# Mutations in a minibinder against a cytidyltransferase-like protein

The target is a cytidyltransferase-like domain-containing protein from a marine sediment metagenome, possibly a single domain of it: MPKFPVIVMVSGHFDPLHDGHLSYLKQAIAHGDAILCVVSSDAQLMMKKGNVNIPQRGRSNIVRLILEGMRVLNVVVVNQWDKETTLVAEALRVLKPAVFFRGGDKTIEDMPPEERQVCDELGIEIRHAVLEHDRHGARMVV

The starting design is a 75-residue helical minibinder: DKAYRLFTKLYLEAIGELIEANAEGSFSKALKIIKKYLNKAKANGMSDERVRSIVRLAENITDDEEDKKELKKLE

Co-folded model of the target and the binder:
């Protein structure tokens, strides 16, 4: 039995929310004992996408309810550490998860160097989700 | 098994509350939160290492170096 819980960090904007996010969160459950979800701040979302559809409090509340429905031990937080970037490097440095679980649309080759460096320095394992839905998954559910 | 799951739950709750207190800039609130979770951990017979991990979590989350020094005294 591990002495310390295996906390899996997931991250994202979650705006708009879609079934790819559900697949991502569901897959993360298999990688540890608990999910720590870092939701991007409104500032980070604005910087990346140029608009905010759901304010950060709403986005984090929605994700928390989803994880509660999946019956996994979880905590959902807004990123307060990466203030002038769209990264999660400082969140990783502060929160020190055992696993950083990245979305299936991402690769190790496209990982920001700052996030990779923090993971290497702290011994955080990097894993990726597998894309399970075609890009028109909604057409299969009527 | 029950002790491990209880610790995991307390640790996650501490993360959430400490982050919220830090966003408010209140070290006195953060200290109150830490003491609450230390008492819960001790009341449930948790190991010294698990108790200390909660203090280290607060040290990691807190922005102010003087506050980190005060937290380290609780270890």

The site combines the target's N-terminal loop (P2 to P5), hydrophobic strand residues (I7, A34, V75, V77), surrounding loop residues (D33, L73, Q80, W81) and a patch at V94 and K96. Binder helix 1 lies across it, presenting Y4, F7, T8, Y11, L12, I15, I19 and N22. Helix 3 adds E49, N60 and I61.

All structures and effects on binding here are computed by structure prediction, and none is measured. Each design mutates the baseline, the best design so far, and its mutations carry forward only if it improves on that baseline.

## Design 1: Y11K+I15K+E49M

With Y11K+I15K+E49M, predicted binding suffers badly, and no reliable pose emerges. In the baseline, binder Y11 rests against target F4 and I7, binder I15 meets target V75, and binder E49 forms a salt bridge with target K3. Placing lysines against a hydrophobic surface is probably costly, though losing the acid may also matter.

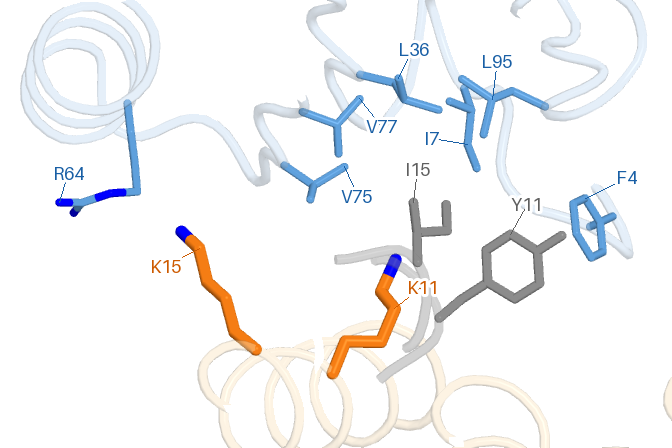
I15K and Y11K laid onto the earlier pose near target F4, I7 and V75, with old side chains gray, new ones orange and target residues blue. Each close-up shows one of several predicted models, with close polar atoms joined by dashes; the text counts only contacts that most of the models share.

## Design 2: Y4E+Y11I

Y4E+Y11I leaves predicted affinity far below the baseline. Binder Y4 contacts target P2, F4 and P5 and hydrogen-bonds to D33, whereas glutamate only grazes target K3. Binder I11 keeps target F4 but loses I7. Lost aromatic packing is a likely cause, and an acid near target D33 may add repulsion.

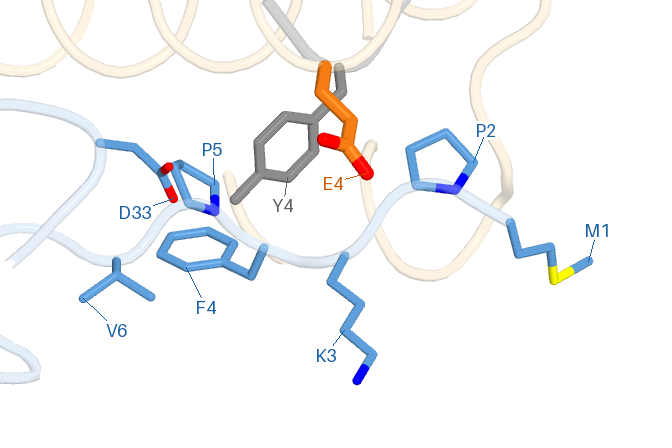
Y4E beside target P2, K3, F4, P5 and D33.

## Design 3: Y4F+D48E+N60D

If the binder acquires Y4F+D48E+N60D, the complex is predicted to be more stable, and this becomes the baseline. Binder F4 stays against target F4, P5 and D33 without tyrosine's hydrogen bond. Binder D60 trades asparagine's packing against target V94 and K96 for a salt bridge to K96, and binder K9 gains target L73. Binder E48 makes no lasting contact. Both the charge pair and the less polar ring could help, but neither is isolated.

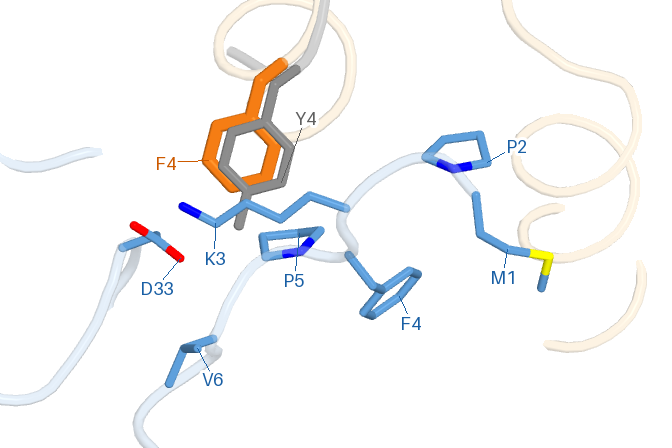
Y4F beside target F4, P5 and D33.

## Design 4: L12N+I19V+E49D

For L12N+I19V+E49D, modelled binding drops sharply, with no dependable pose. Baseline binder L12 nestles among target A34, L73, N74 and V75, while binder I19 meets target V77 and W81. Binder E49 has no steady contact in this baseline. A polar amide in leucine's largely hydrophobic seat is the leading suspect.

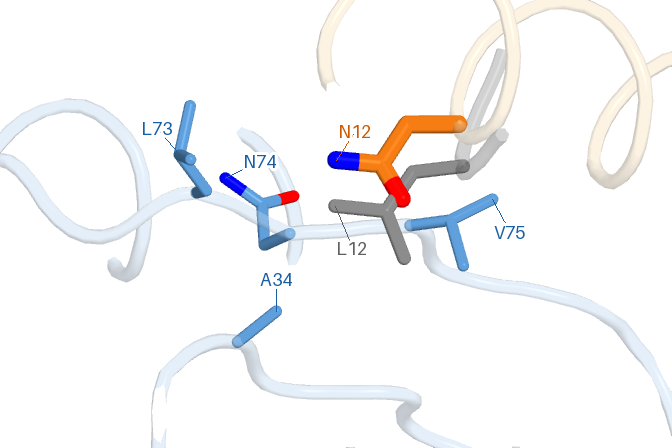
L12N laid onto the earlier pose among target A34, L73, N74 and V75.

## Design 5: R5Y+I19V

R5Y+I19V raises predicted affinity over the baseline, and both mutations carry forward. Binder Y5 lies against target L73, which arginine only brushes. Binder V19 preserves isoleucine's contacts with target V77 and W81 and the backbone hydrogen bond to Q80. The gain could reflect added ring packing, an easier fit for the smaller valine, or both.

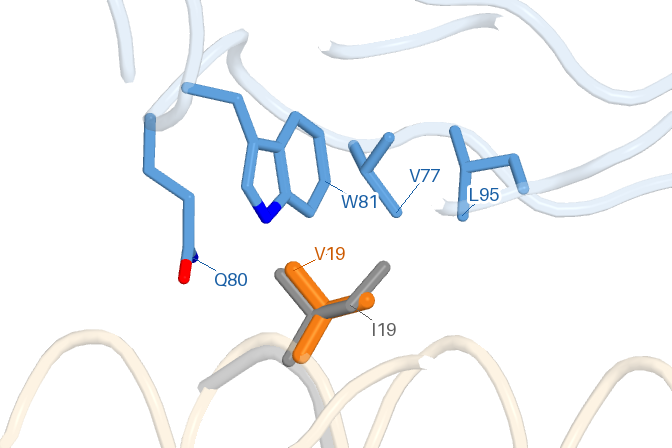
I19V beside target V77, Q80, W81 and L95.

## Design 6: N44A+S53A+E75A

Once the binder carries N44A+S53A+E75A, the complex is expected to be less stable. Binder A53 makes fuller contact with target F4 than serine does, and binder positions 44 and 75 have no lasting contact before or after. These contacts do not explain the loss.

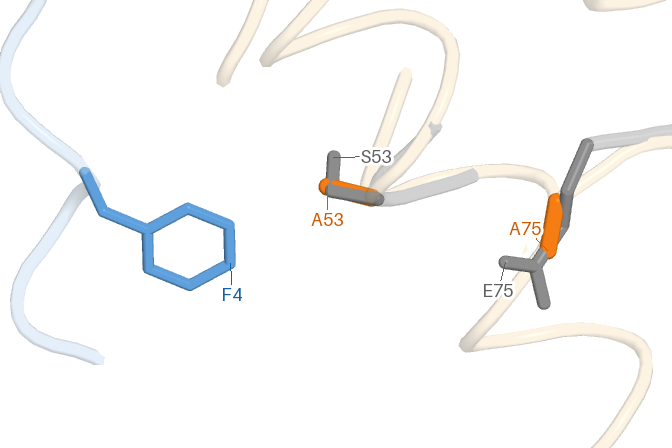
S53A and E75A, shown with target F4.

## Design 7: I34V+N44A

With I34V+N44A, predicted binding is essentially unaffected, so the baseline stays. Both positions lie in binder helix 2, and neither engages the target before or after. N44A appears tolerable here, which points tentatively to S53A or E75A as the liability in design 6.

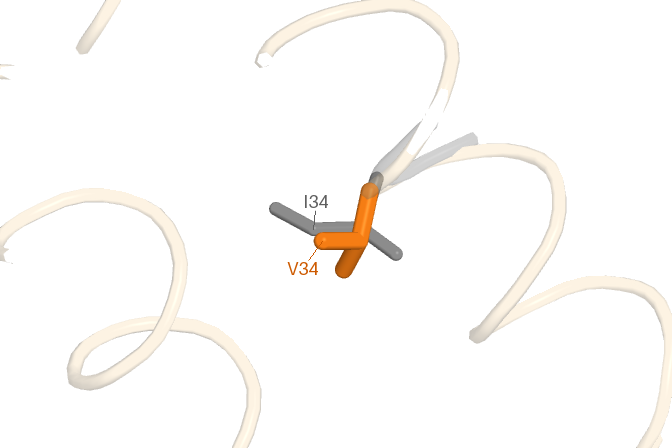
I34V, with no target residue close enough to draw.

## Design 8: E49D+R50Y

E49D+R50Y lowers predicted affinity relative to the baseline. In helix 3, binder D49 keeps target M1 and adds P2. Binder Y50 retains arginine's hydrogen bond to the target K3 backbone and also leans on P2 and K3. The added contacts leave the decline unexplained, although aspartate's low helix propensity could contribute.

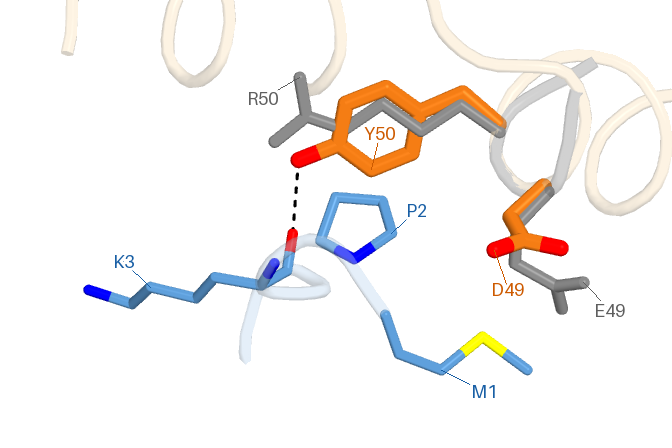
R50Y and E49D beside target M1, P2 and K3.

## Design 9: F4Y+K9L

A binder with F4Y+K9L is predicted to form a less stable complex. Binder Y4 keeps the ring's contacts and regains the hydrogen bond to target D33, while binder L9 only skims target L73, where lysine makes full contact. That hydrogen bond may not repay the cost of taking the hydroxyl out of water, but the reduced packing is also a candidate.

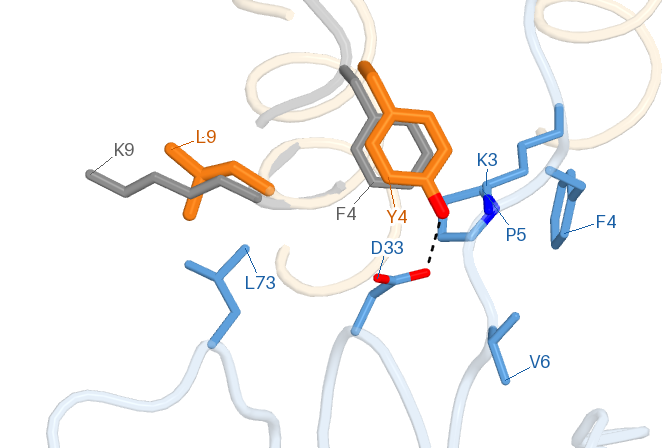
F4Y and K9L with target F4, P5, D33 and L73.

## Design 10: I15M+V51A

For I15M+V51A, computed binding is about the same. Binder I15 contacts target V75, whereas the longer methionine reaches target L36 and L95 instead. Binder position 51 stays out of the interface. One hydrophobic contact seems able to substitute for another at position 15.

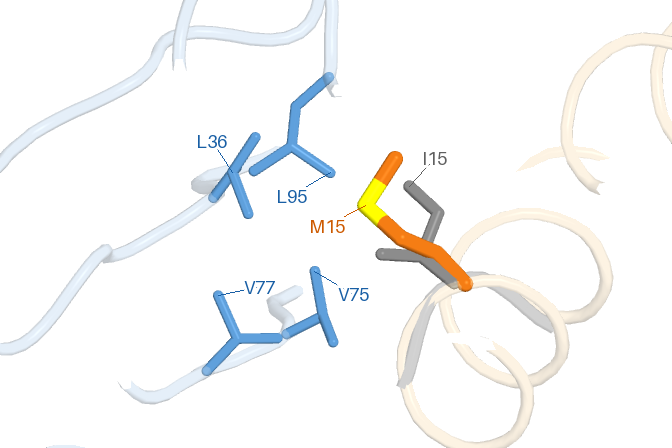
I15M among target L36, V75, V77 and L95.

## Design 11: F4L+L12H+V19A

F4L+L12H+V19A greatly diminishes predicted affinity, and the model finds no convincing pose. The mutations span helix 1, removing the ring beside target P5, placing a polar imidazole where leucine meets target A34 and V75, and shortening the side chain facing target V77 and W81. Several hydrophobic anchors probably weaken together.

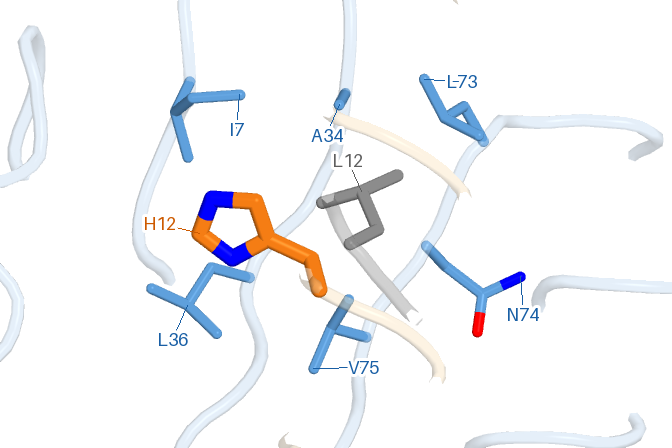
L12H with target I7, A34, L36, L73, N74 and V75.

## Design 12: Y5H+Y11L+I61L

If the binder takes on Y5H+Y11L+I61L, the modelled complex is much less stable. Binder H5 keeps target L73, and binder L61 meets target V94 more fully, but binder L11 exchanges target I7 for P5.

The pose shifts: binder F4 and F7 both lose target F4, and binder F7 moves from target P5 to P2. A new salt bridge from binder E24 to target R57 and contact between binder M46 and target M1 do not compensate. Together with design 2, this suggests that aliphatic side chains are poor replacements for binder Y11.

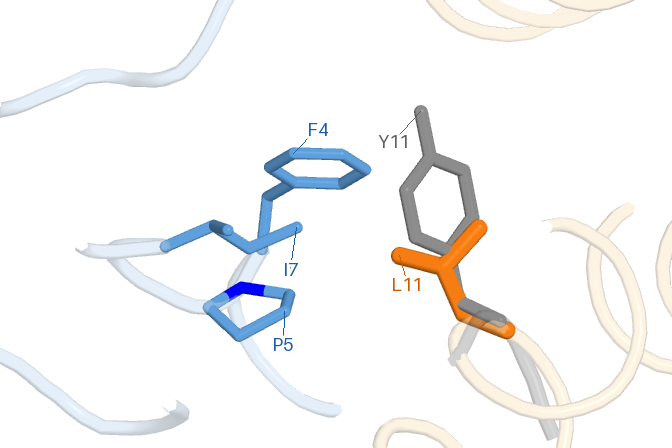
Y11L beside target F4, P5 and I7.

## Design 13: Y5R+L12I+V19D

With Y5R+L12I+V19D, predicted binding deteriorates severely and the pose is unresolved. Binder D19 would put a charge where valine meets target V77 and W81, a plausible cause. The β-branched binder I12 may also fit leucine's seat poorly, and Y5R removes the ring against target L73.

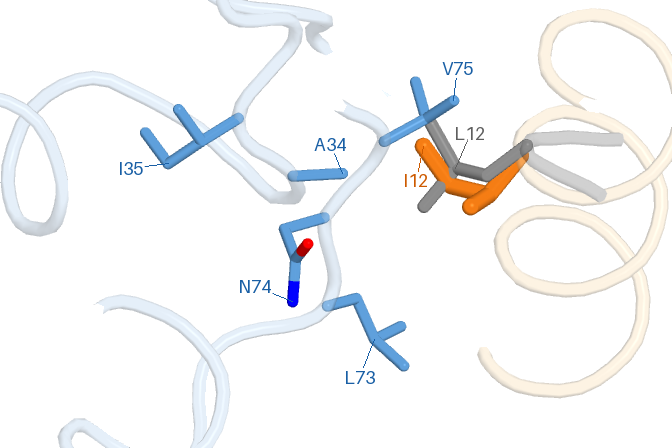
L12I with target A34, L73, N74 and V75.

## Design 14: R50Y+T62V

R50Y+T62V roughly retains the baseline's predicted affinity. Binder Y50 again adds packing against target P2 and K3 and keeps the hydrogen bond to the K3 backbone, while binder F4 loses target F4. Binder loop position 62 has no steady contact either way. Since R50Y is tolerated here, E49D becomes the likelier problem in design 8.

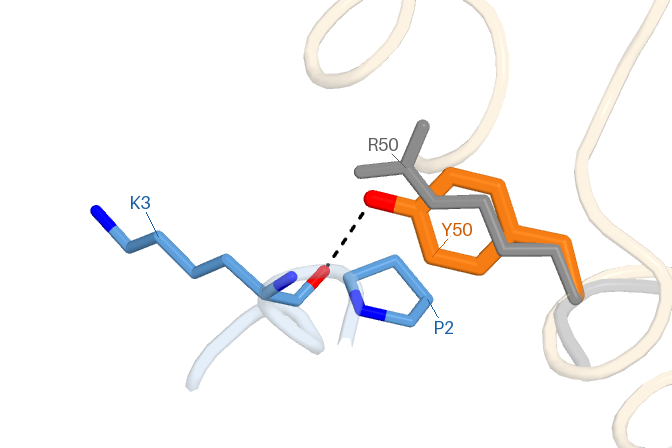
R50Y beside target P2 and K3.

## Design 15: T8F+V19Y+R50E

Given T8F+V19Y+R50E, the complex is expected to be far less stable, and the binder adopts a different pose. Binder T8 fits against target P5 and L73, but phenylalanine only grazes L73. Binder Y19 and E50 lose their predecessors' contacts altogether. The new rings may be too bulky for helix 1 to seat as before.

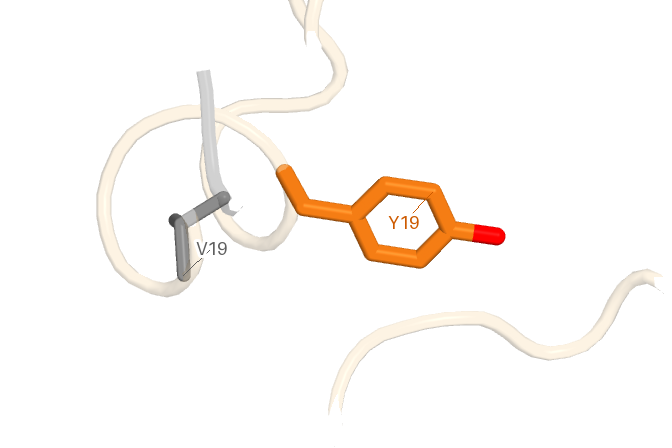
V19Y with the old binder laid onto the new pose and no target residue close enough to draw.

## Design 16: Y11F+G16S+E49D

For Y11F+G16S+E49D, modelled binding suffers. Binder F11 still meets target F4 and I7, binder S16 brushes target V75 as glycine does, and binder D49 loses target M1. The pose shifts, taking binder F4 and F7 off target F4 and bringing binder R50 and I54 onto it. Although the ring at position 11 keeps its partners, any of the mutations could be responsible.

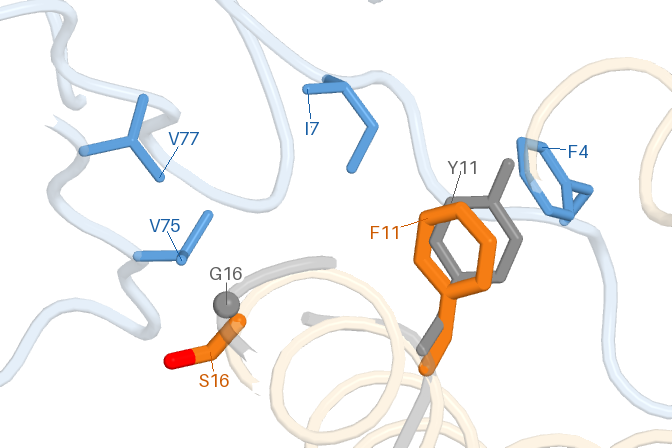
Y11F and G16S with target F4, I7, V75 and V77.

## Design 17: Y5R+R52K

Y5R+R52K holds predicted affinity near the baseline. Binder R5 returns to a glancing contact with target L73, and binder position 52 remains outside the interface. The tyrosine therefore seems dispensable, which indirectly suggests that I19V matters more in design 5.

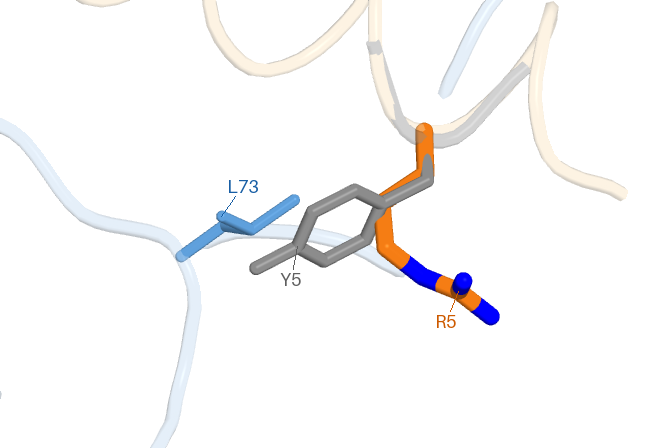
Y5R beside target L73.

## Design 18: L12S+A23S+R50E

A binder carrying L12S+A23S+R50E gives a less stable predicted complex. Binder S12 keeps only target V75, losing A34, L73 and N74, and binder E50 gives up the hydrogen bond to the target K3 backbone. Binder position 23 still just reaches target Q80. New contacts from binder T8 to target D33 and binder S53 to target F4 apparently cannot offset the losses.

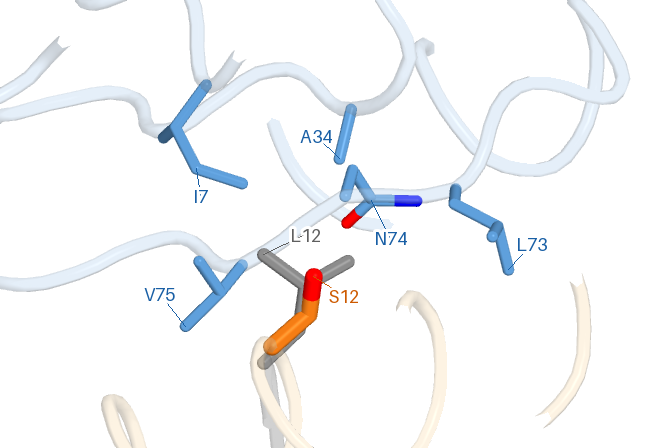
L12S with target I7, A34, L73, N74 and V75.

## Design 19: F4Y+V19I

With F4Y+V19I, predicted binding falls steeply. Binder Y4 gains hydrogen bonds to target D33 and the backbone of target F4 and V6, and binder I19 keeps valine's partners. Elsewhere, binder S53 gains target F4, but binder I15 loses target V75. The slightly larger side chains may disturb how helix 1 sits, consistent with the gains that accompany the opposite mutations in designs 3 and 5.

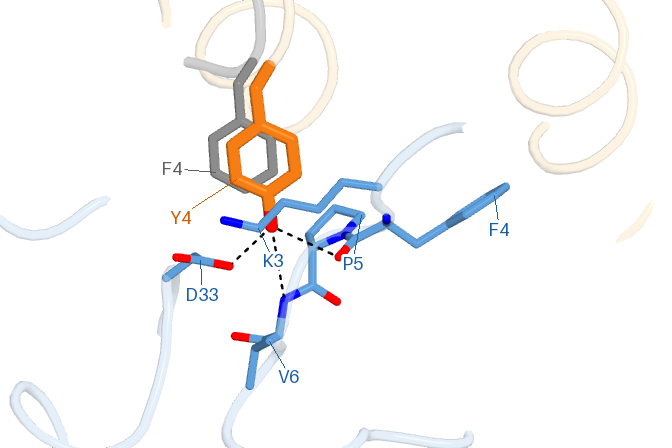
F4Y beside target K3, F4, P5, V6 and D33.

## Final design: Y4F+R5Y+I19V+D48E+N60D

Design 5 is the best overall, with a confidently modelled interface and far better predicted binding than the start.

Its sequence is: DKAFYLFTKLYLEAIGELVEANAEGSFSKALKIIKKYLNKAKANGMSEERVRSIVRLAEDITDDEEDKKELKKLE

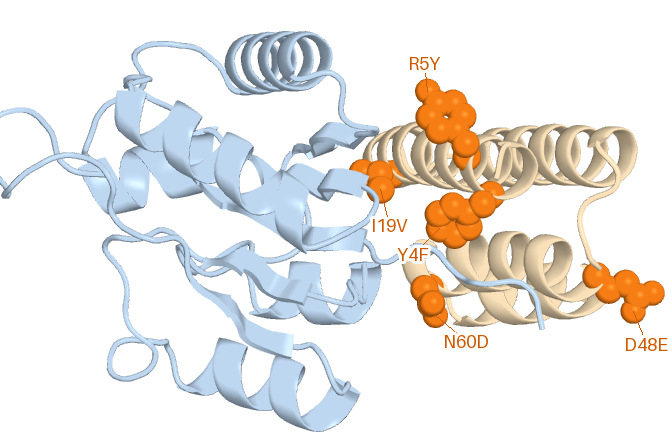
The final complex, with the target pale blue, the binder pale orange and side chains that differ from the start as orange spheres.

## What this target wants from a binder

The predictions favor a closely fitted hydrophobic face on helix 1, although individual preferences are inferred from combined mutations. Binder F4, F7 and Y11 supply aromatic rings around target F4, P5 and I7, with phenylalanine apparently preferred to tyrosine at position 4. Binder position 12 favors leucine against target A34, L73 and V75, and position 15 accepts isoleucine or methionine. Compact side chains suit binder positions 8 and 19: threonine beside target P5, and valine against target V77 and W81.

At the edges, the favored design pairs binder D60 with target K96, binder N22 with target Q80, and binder K9 with target L73. Binder positions 5 and 50 each appear to accept arginine or tyrosine.

The predictions argue against charges at binder positions 4, 11, 15 and 19, polar replacements for L12, loss of the rings at 4 and 11, and bulky rings at 8 and 19. Every design containing E49D or R50E also fares worse. Extra contacts or hydrogen bonds do not by themselves improve predicted binding, and keeping helix 1 seated along its length appears to matter more.